Side-chain replacements in a minibinder against lysozyme

A glutamate on a loop, with aspartates and aromatic rings for neighbors, marks this site on the target, lysozyme. The binder is an 88-residue minibinder. Every structure and outcome here comes from computation, so the effects are plausible predictions that no measurement has verified.

Target sequence: MALKGIDVSQWQGNIDWQKVKSADIQFAMLRAGYGRNNLDTKFHRNAQGAIAAGIPIGLYWFSYALNVEMARREAQYAVEVAKKYKITWPIAYDLEYDTVSYADKNGVAITKILATQMAVAFCEEIKRLGYIPMVYTNLDYLNRYFDRSKLPYELWYAQYASTASVADKEIWQYSSKGSVPGIAGNVDMNHGYKDYGNGGDSKPDPAPTPSPAPSGTTLNLAVAVMQGKYGAGQDRKNALGTRYQEVQDFINHIAGASTDTLVAEVMQGKYGNGKTREIVLGGKYKAVQDKINGKGSGAVYYTVRSGDTLSGIAAKYGTTYQKLAQMNGIANPNKIYAGQKLRIK

Starting binder sequence: MDDRDDRFFADNSDMSEAYQRIYLLVRQMAPYAPELARAVLEQLAREKRSGRARRERVSPELRARFRELAEAVREKLGLLRPGYMDFL

A model of the two together, with the target as the first chain:
Amino acid sequence: MALKGIDVSQWQGNIDWQKVKSADIQFAMLRAGYGRNNLDTKFHRNAQGAIAAGIPIGLYWFSYALNVEMARREAQYAVEVAKKYKITWPIAYDLEYDTVSYADKNGVAITKILATQMAVAFCEEIKRLGYIPMVYTNLDYLNRYFDRSKLPYELWYAQYASTASVADKEIWQYSSKGSVPGIAGNVDMNHGYKDYGNGGDSKPDPAPTPSPAPSGTTLNLAVAVMQGKYGAGQDRKNALGTRYQEVQDFINHIAGASTDTLVAEVMQGKYGNGKTREIVLGGKYKAVQDKINGKGSGAVYYTVRSGDTLSGIAAKYGTTYQKLAQMNGIANPNKIYAGQKLRIK
Amino acid sequence: MDDRDDRFFADNSDMSEAYQRIYLLVRQMAPYAPELARAVLEQLAREKRSGRARRERVSPELRARFRELAEAVREKLGLLRPGYMDFL
């Protein structure tokens, strides 16, 4: 027998959860947040209200991830707020049309491969943290953006019809125009085919106390990782402690970035030079360095003189100080020194 | 999609992030509700021409048109939660 549920976010406003319970609502999926740690402004009110009314809850996170590591981090954001409450229903990955549009604006094509890998990264991190992972999607995205054979997770399927075209689903979102006492305006209506109220423990055991974190810059720690100093997997996490995420994000960015992106970042000074750059770029070093060396045959340099300003130099060579700063990796345009070599072209 | 729209919206650096986001979403929605998508694009074009599209906050008129489109497409496809409104 299907359970009657709703899903809500800040866009339903202030909800009277006692009235919602009296309307035979048996579960609720709450938006916890979106993108890079943006909390839904009603999440705490909704979680507290639903729990106080005896309505079991799950969560969803609206994705703005551009890569696998960002999707994994979105799962971590969701769990950070989930662990404040008794969450027995799934935590769902919500990759939608706006996810794709945001990625497009940022020069990233969300392909079926990338979307599937991001959903896996999110769901595996949810599972690792002791919660039930779920994917929210419709038929269009299930066909275009997901390889279902690689997603052995609970499915929350959206289709506003009298019947669903997909049989193998755990939640069917069947209307966006529900009327539920306690909620002003329309609300999303769901049928649940699985009761997670008796599901497993949704809170992980406390992590072991990590070793003291190593000192050093993110770059130098990343070089040490590439040299094998800190091992892999859980060993690396234990060895880097509180520094693990920053160092791993740094390494993963390099692995996921285009050659052109890495060239620009090298020119900004992000990867050092010489052996440091070679080690940290790893398998991408040759392509990046070849592009720098090939384009360097057309590069023009100016040696800074006493009394120069970046804006004065920019005007002299028909460019802007912003372009010069970016081109030369200058974080503070007011900090240039006599003898400094600037690329002007 | 209309060739005139493609040419007019080829460079959107004169629109805020919120306005650019609406344009990209409308492109995705247009096959499913072409008449409503055209109405949104016409409103967006007017606001781009007038300079209103540089403002961070989307006009009430464009928001209403876009909501109407989004609701119609959502009725066909699901998805399109009001998360797009987090940026408008």

The glutamate is target E96. At the start, a binder loop carrying L79, L80 and R81 lies against it. Binder helix 2 runs along target Y97 to K105, helix 4 reaches target Y160, S176 and K177, and helix 5 meets target W11 and Y34.

Round 1, E17→W + R81→V + D86→L: predicted binding deteriorates sharply versus the starting design. Beforehand, binder E17 rests against target K105, R81 forms salt bridges with target D7, D94, E96 and D188, and binder D86 pairs with target R31 and hydrogen-bonds to target Q10 and W11. The variant cannot be placed reliably on the target. Hydrophobic side chains cannot supply those charge pairs, which probably matters, though the loss cannot be assigned to one replacement.

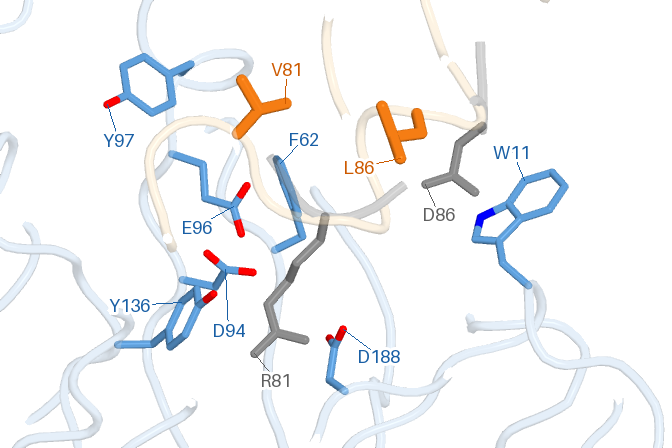
R81→V and D86→L, laid onto the earlier pose near target W11, D94, E96 and D188, with old side chains gray, new ones orange and target residues blue. Each close-up shows one of several predicted models, with close polar atoms joined by dashes; some don't hold up in repeat predictions, and the text doesn't count them.

In the R81→N variant of round 2, the binder's modelled hold on the target is much weaker. Besides its four salt bridges, the loop arginine hydrogen-bonds to target Y60 and lies against target Y136. With asparagine, no trustworthy pose emerges. This acidic pocket seems to need a long, positively charged side chain, and asparagine is short and neutral.

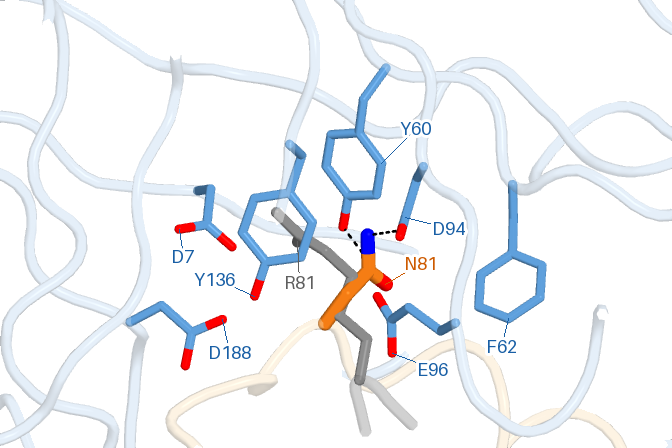
R81→N among target D7, Y60, D94, E96 and D188.

Bottom line on L79→M in round 3: improved predicted binding. Both side chains sit in the binder loop against target E96, Y97, Y136, T137, N138 and Y141, so the contacts alone do not explain the gain. Unbranched, flexible methionine may settle more comfortably among the rings. M79 is carried forward in the best design so far.

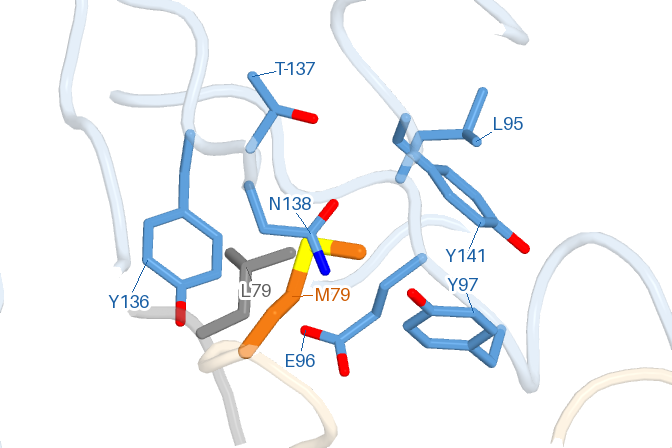
L79→M beside target E96, Y97, Y136, N138 and Y141.

Introduced in round 4, L25→H is a predicted setback for binding. On helix 2, the leucine covers target Y97, D98 and S101. Histidine keeps these neighbors and adds a hydrogen bond to D98 and a backbone one with S101. Elsewhere, binder E17 loses a salt bridge to target K105, and binder F87 leaves target Y34. The new bonds may not repay those losses and the cost of burying a polar ring. L25 stays.

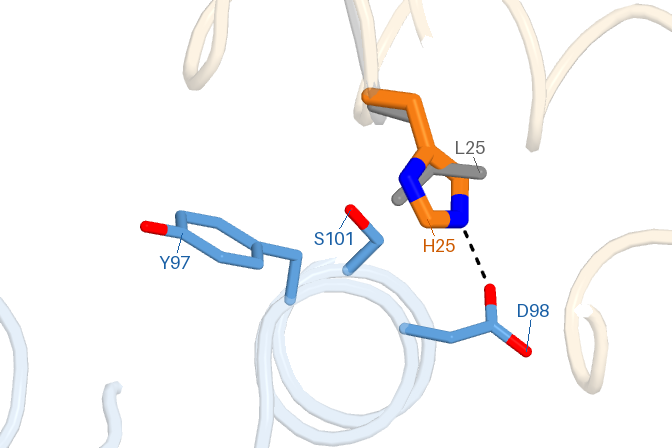
L25→H near target Y97, D98 and S101, with the old binder laid onto the new pose.

In round 5, A70→H + L80→S + F87→R leaves the design a much weaker binder in the prediction. Binder A70, on helix 4, has no lasting target contact to begin with. Binder L80 leans on target Y97 and makes a backbone hydrogen bond with target E96, while binder F87 lies against target Y34 and Y64. The variant has no dependable pose. Removing two hydrophobic contacts with tyrosines is a plausible cause, but this round does not separate the replacements.

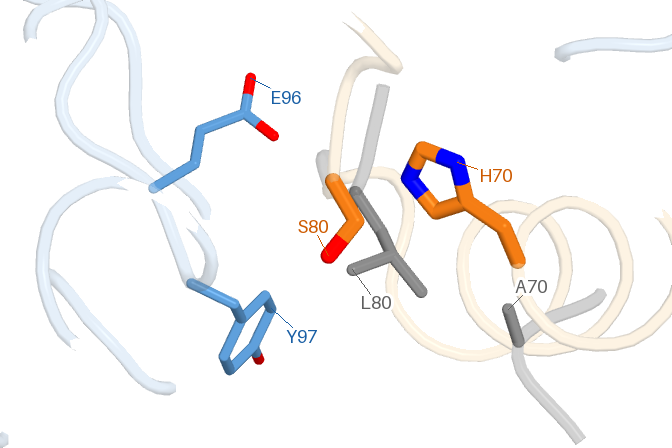
L80→S and A70→H, with target E96 and Y97.

The computed affinity conferred by F87→R alone, in round 6, trails that of the best design so far. Where the helix 5 phenylalanine meets target Y34 and Y64, arginine only grazes Y34. Binder R21 gains a hydrogen bond to target Y64, apparently too little to replace the aromatic packing. The loss is smaller than in round 5, suggesting that one or both of the other replacements added harm there.

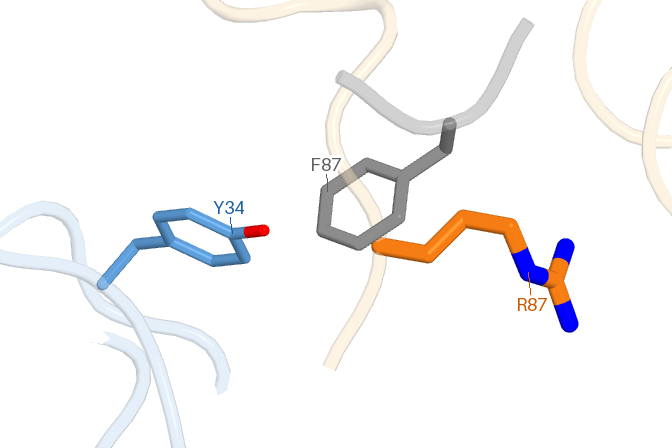
F87→R near target Y34, with the old binder laid onto the new pose.

Round 7, M79→F: predicted binding falls far below that of the best design so far. Methionine fits among target Y97, Y136, Y141 and their neighbors, whereas the phenylalanine variant finds no convincing placement. Since leucine and methionine are both accommodated, hydrophobicity alone seems insufficient, and a rigid ring is probably too bulky here.

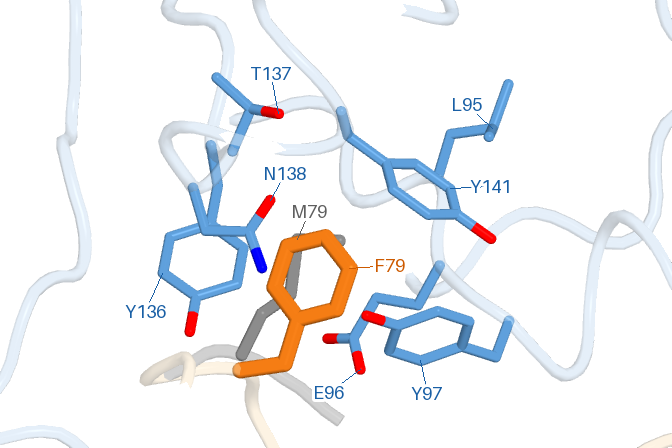
M79→F beside target E96, Y97, Y136, N138 and Y141.

In the E75→F variant of round 8, the binder's hold on the target is expected to be far weaker. The helix 4 glutamate hydrogen-bonds to target S176 and lies alongside target K177. With phenylalanine, the binding pose is uncertain. The ring offers neither a comparable hydrogen-bond acceptor nor a negative charge near the lysine, which may account for the loss.

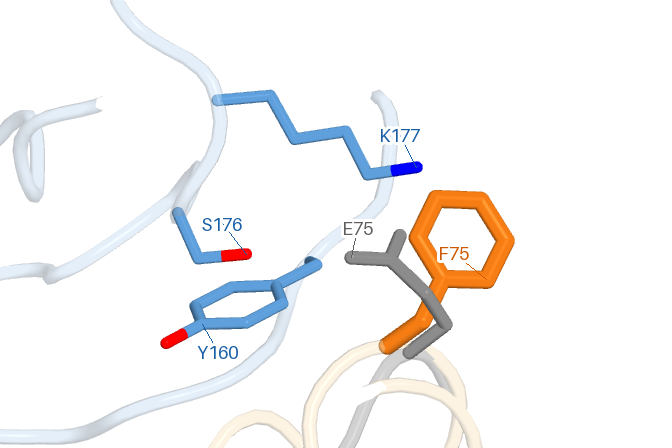
E75→F near target Y160, S176 and K177.

Bottom line on E75→L in round 9: much poorer predicted binding. Leucine still touches target K177, but the hydrogen bond to target S176 is gone. At target K105, binder Q20 gains a hydrogen bond and binder E17 loses its packing. Two differently shaped hydrophobic residues now fare badly at binder position 75, pointing to the carboxylate as the useful feature.

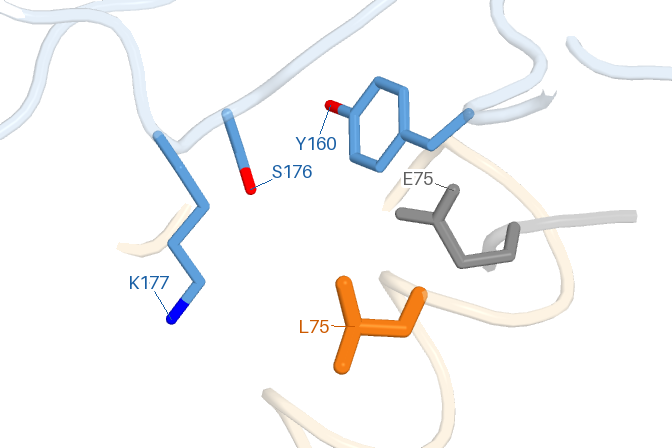
E75→L near target Y160, S176 and K177.

Introduced in round 10, R21→Y is a major setback for modelled binding. The helix 2 arginine forms a salt bridge with target D98 and rests on target Y102. The tyrosine variant yields no reliable pose to inspect, but losing the positive charge opposite D98 is a likely contributor.

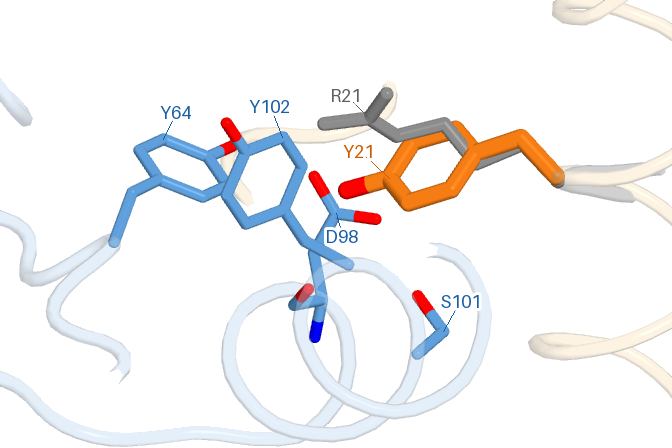
R21→Y, laid onto the earlier pose near target Y64, D98, S101 and Y102.

In round 11, E17→D + L24→Y + L77→V leaves the design a much stronger predicted binder. On helix 2, D17 keeps the salt bridge to target K105, and Y24 extends leucine's contact with target S101 and K105 to include D104. On helix 4, V77 preserves the packing against target Y97 and the backbone hydrogen bond with target N138. Binder R21 now also touches target K105, while binder L80 loses its backbone bond with target E96. The ring's broader coverage may help, but no replacement is tested alone. All three are carried forward.

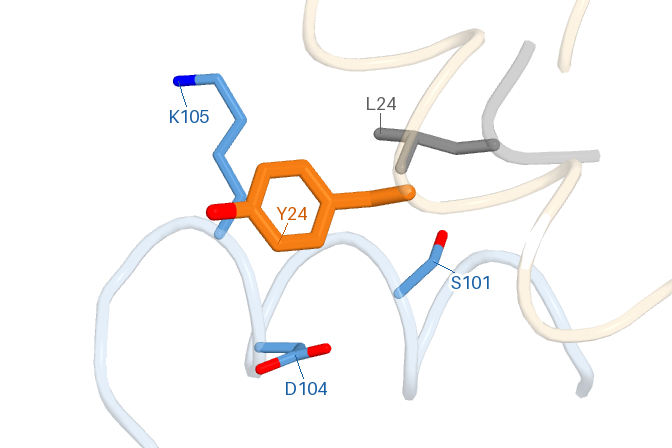
L24→Y against target S101, D104 and K105.

The predicted affinity conferred by Y24→F in round 12 roughly equals that of the best design so far. Phenylalanine covers target S101, D104 and K105 just as tyrosine does, so the hydroxyl appears dispensable. Y24 is retained.

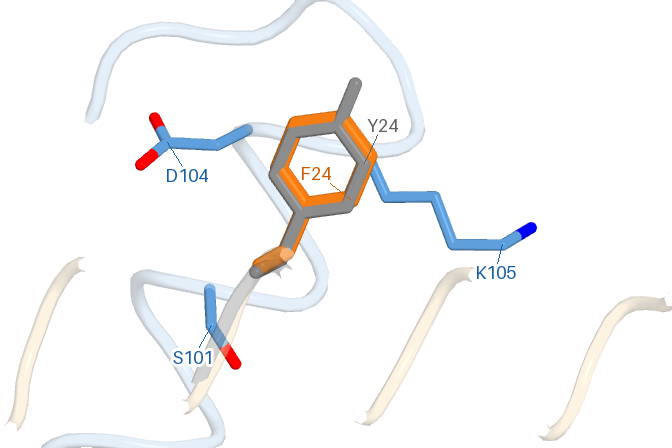
Y24→F against target S101, D104 and K105.

Round 13, R21→Q + R55→K + E56→L: computed binding deteriorates versus the best design so far. Binder loop positions 55 and 56 make no persistent target contact before or after. Binder Q21 hydrogen-bonds to target D98 and K105 and still touches target Y102, but lacks arginine's salt bridge to D98 and its bond to target Y64. Binder D17 also loses its salt bridge, although binder Y24, Q28 and G83 gain hydrogen bonds. Lost charge pairing would agree with round 10, yet the loop replacements may contribute too.

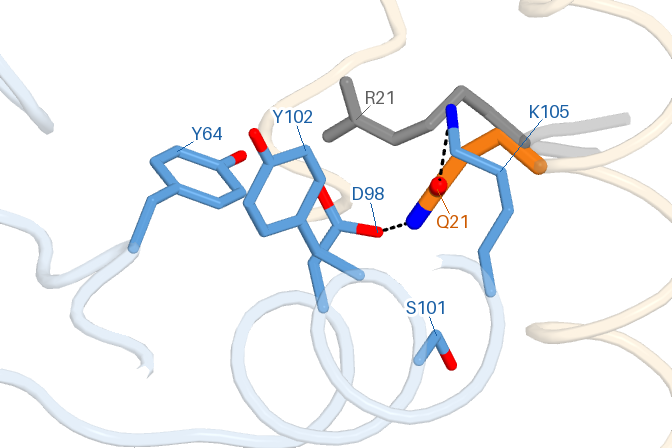
R21→Q near target Y64, D98, Y102 and K105.

In the Q28→F variant of round 14, the binder's predicted hold is much weaker. The helix 2 glutamine nestles against target Y97 and V100, whereas phenylalanine keeps no stable contact. Binder Y32 also loses its hydrogen bond to target D140. The ring may not fit the space that glutamine occupies, unsettling this part of the helix.

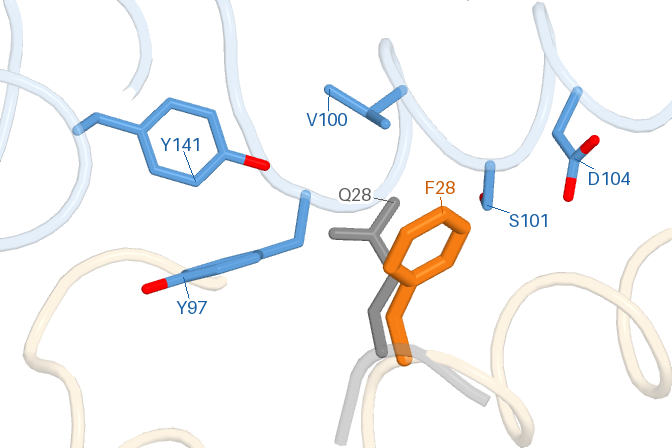
Q28→F near target Y97, V100, S101, D104 and Y141.

Bottom line on S50→E in round 15: predicted binding essentially unaffected. Neither side chain engages the target from this position on helix 3, which probably explains the tolerance. Binder L25 loses contact with target Y97, and binder D86 with target Y34, at no evident cost. S50 stays.

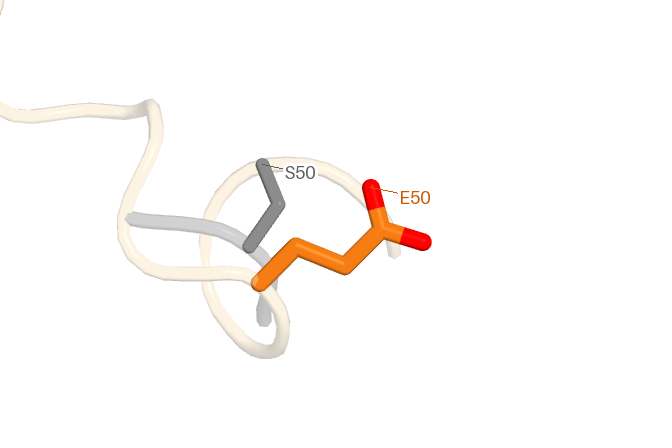
S50→E, with no target residue close enough to be drawn.

Introduced in round 16, L80→K is a large setback for predicted binding. The loop leucine rests on target Y97. Lysine instead lies against target Y60, Y136 and W156, with backbone hydrogen bonds to target E96 and Y136. These are also the neighbors of binder R81, which loses its salt bridge to target D7 and its hydrogen bond to Y60. Binder R74 slips off target S176 as well. The lysine seems to compete for the arginine's pocket.

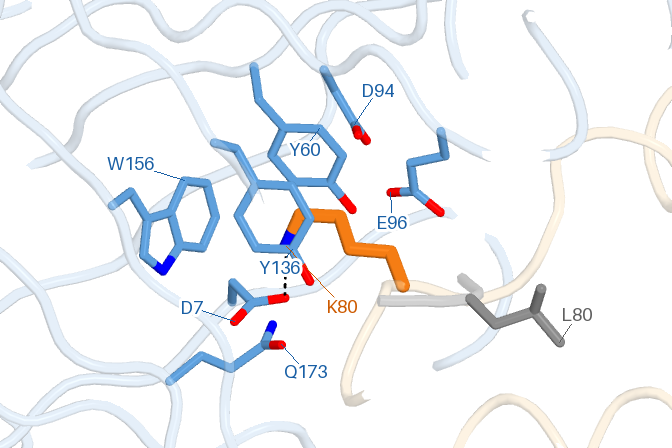
L80→K among target D7, Y60, E96, Y136 and W156.

The best design overall comes from round 11. It carries E17→D + L24→Y + L77→V + L79→M and is predicted to bind far better than the start, with a confidently modelled interface.

Final binder sequence: MDDRDDRFFADNSDMSDAYQRIYYLVRQMAPYAPELARAVLEQLAREKRSGRARRERVSPELRARFRELAEAVREKVGMLRPGYMDFL

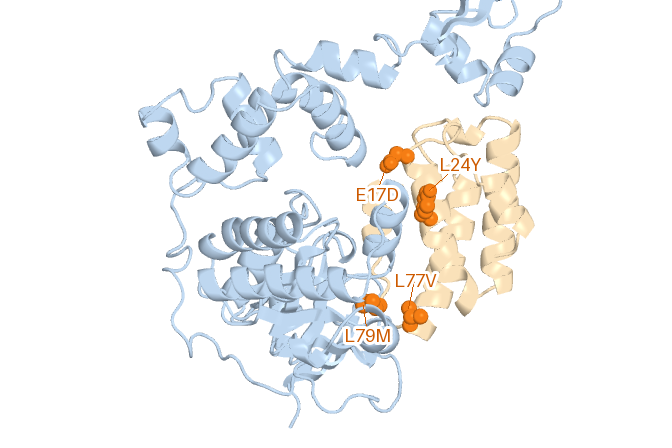
The whole final complex, with the target pale blue, the binder pale orange and the side chains that differ from the start as orange spheres.

The predictions favor a binder whose loop puts an arginine, R81, among target D7, D94 and E96. Beside it, binder position 79 does best with a flexible hydrophobic side chain, methionine ahead of leucine, and position 80 with leucine against target Y97. Around that center they favor a carboxylate at binder 75 facing target S176 and K177, and an aromatic ring at binder 87 against target Y34 and Y64. Binder R74 and D86 pair with target D188 and R31 respectively, though neither is tested alone.

Along binder helix 2, the predictions favor arginine at 21 opposite target D98, leucine at 25 and glutamine at 28. Tyrosine and phenylalanine serve about equally at binder 24, where a gain is seen only together with D17 and V77. They argue against removing the interface charges, placing bulky rings at binder 28 or 79, trading hydrophobic packing at 25 or 87 for polar groups, and setting a second positive charge at 80 beside R81.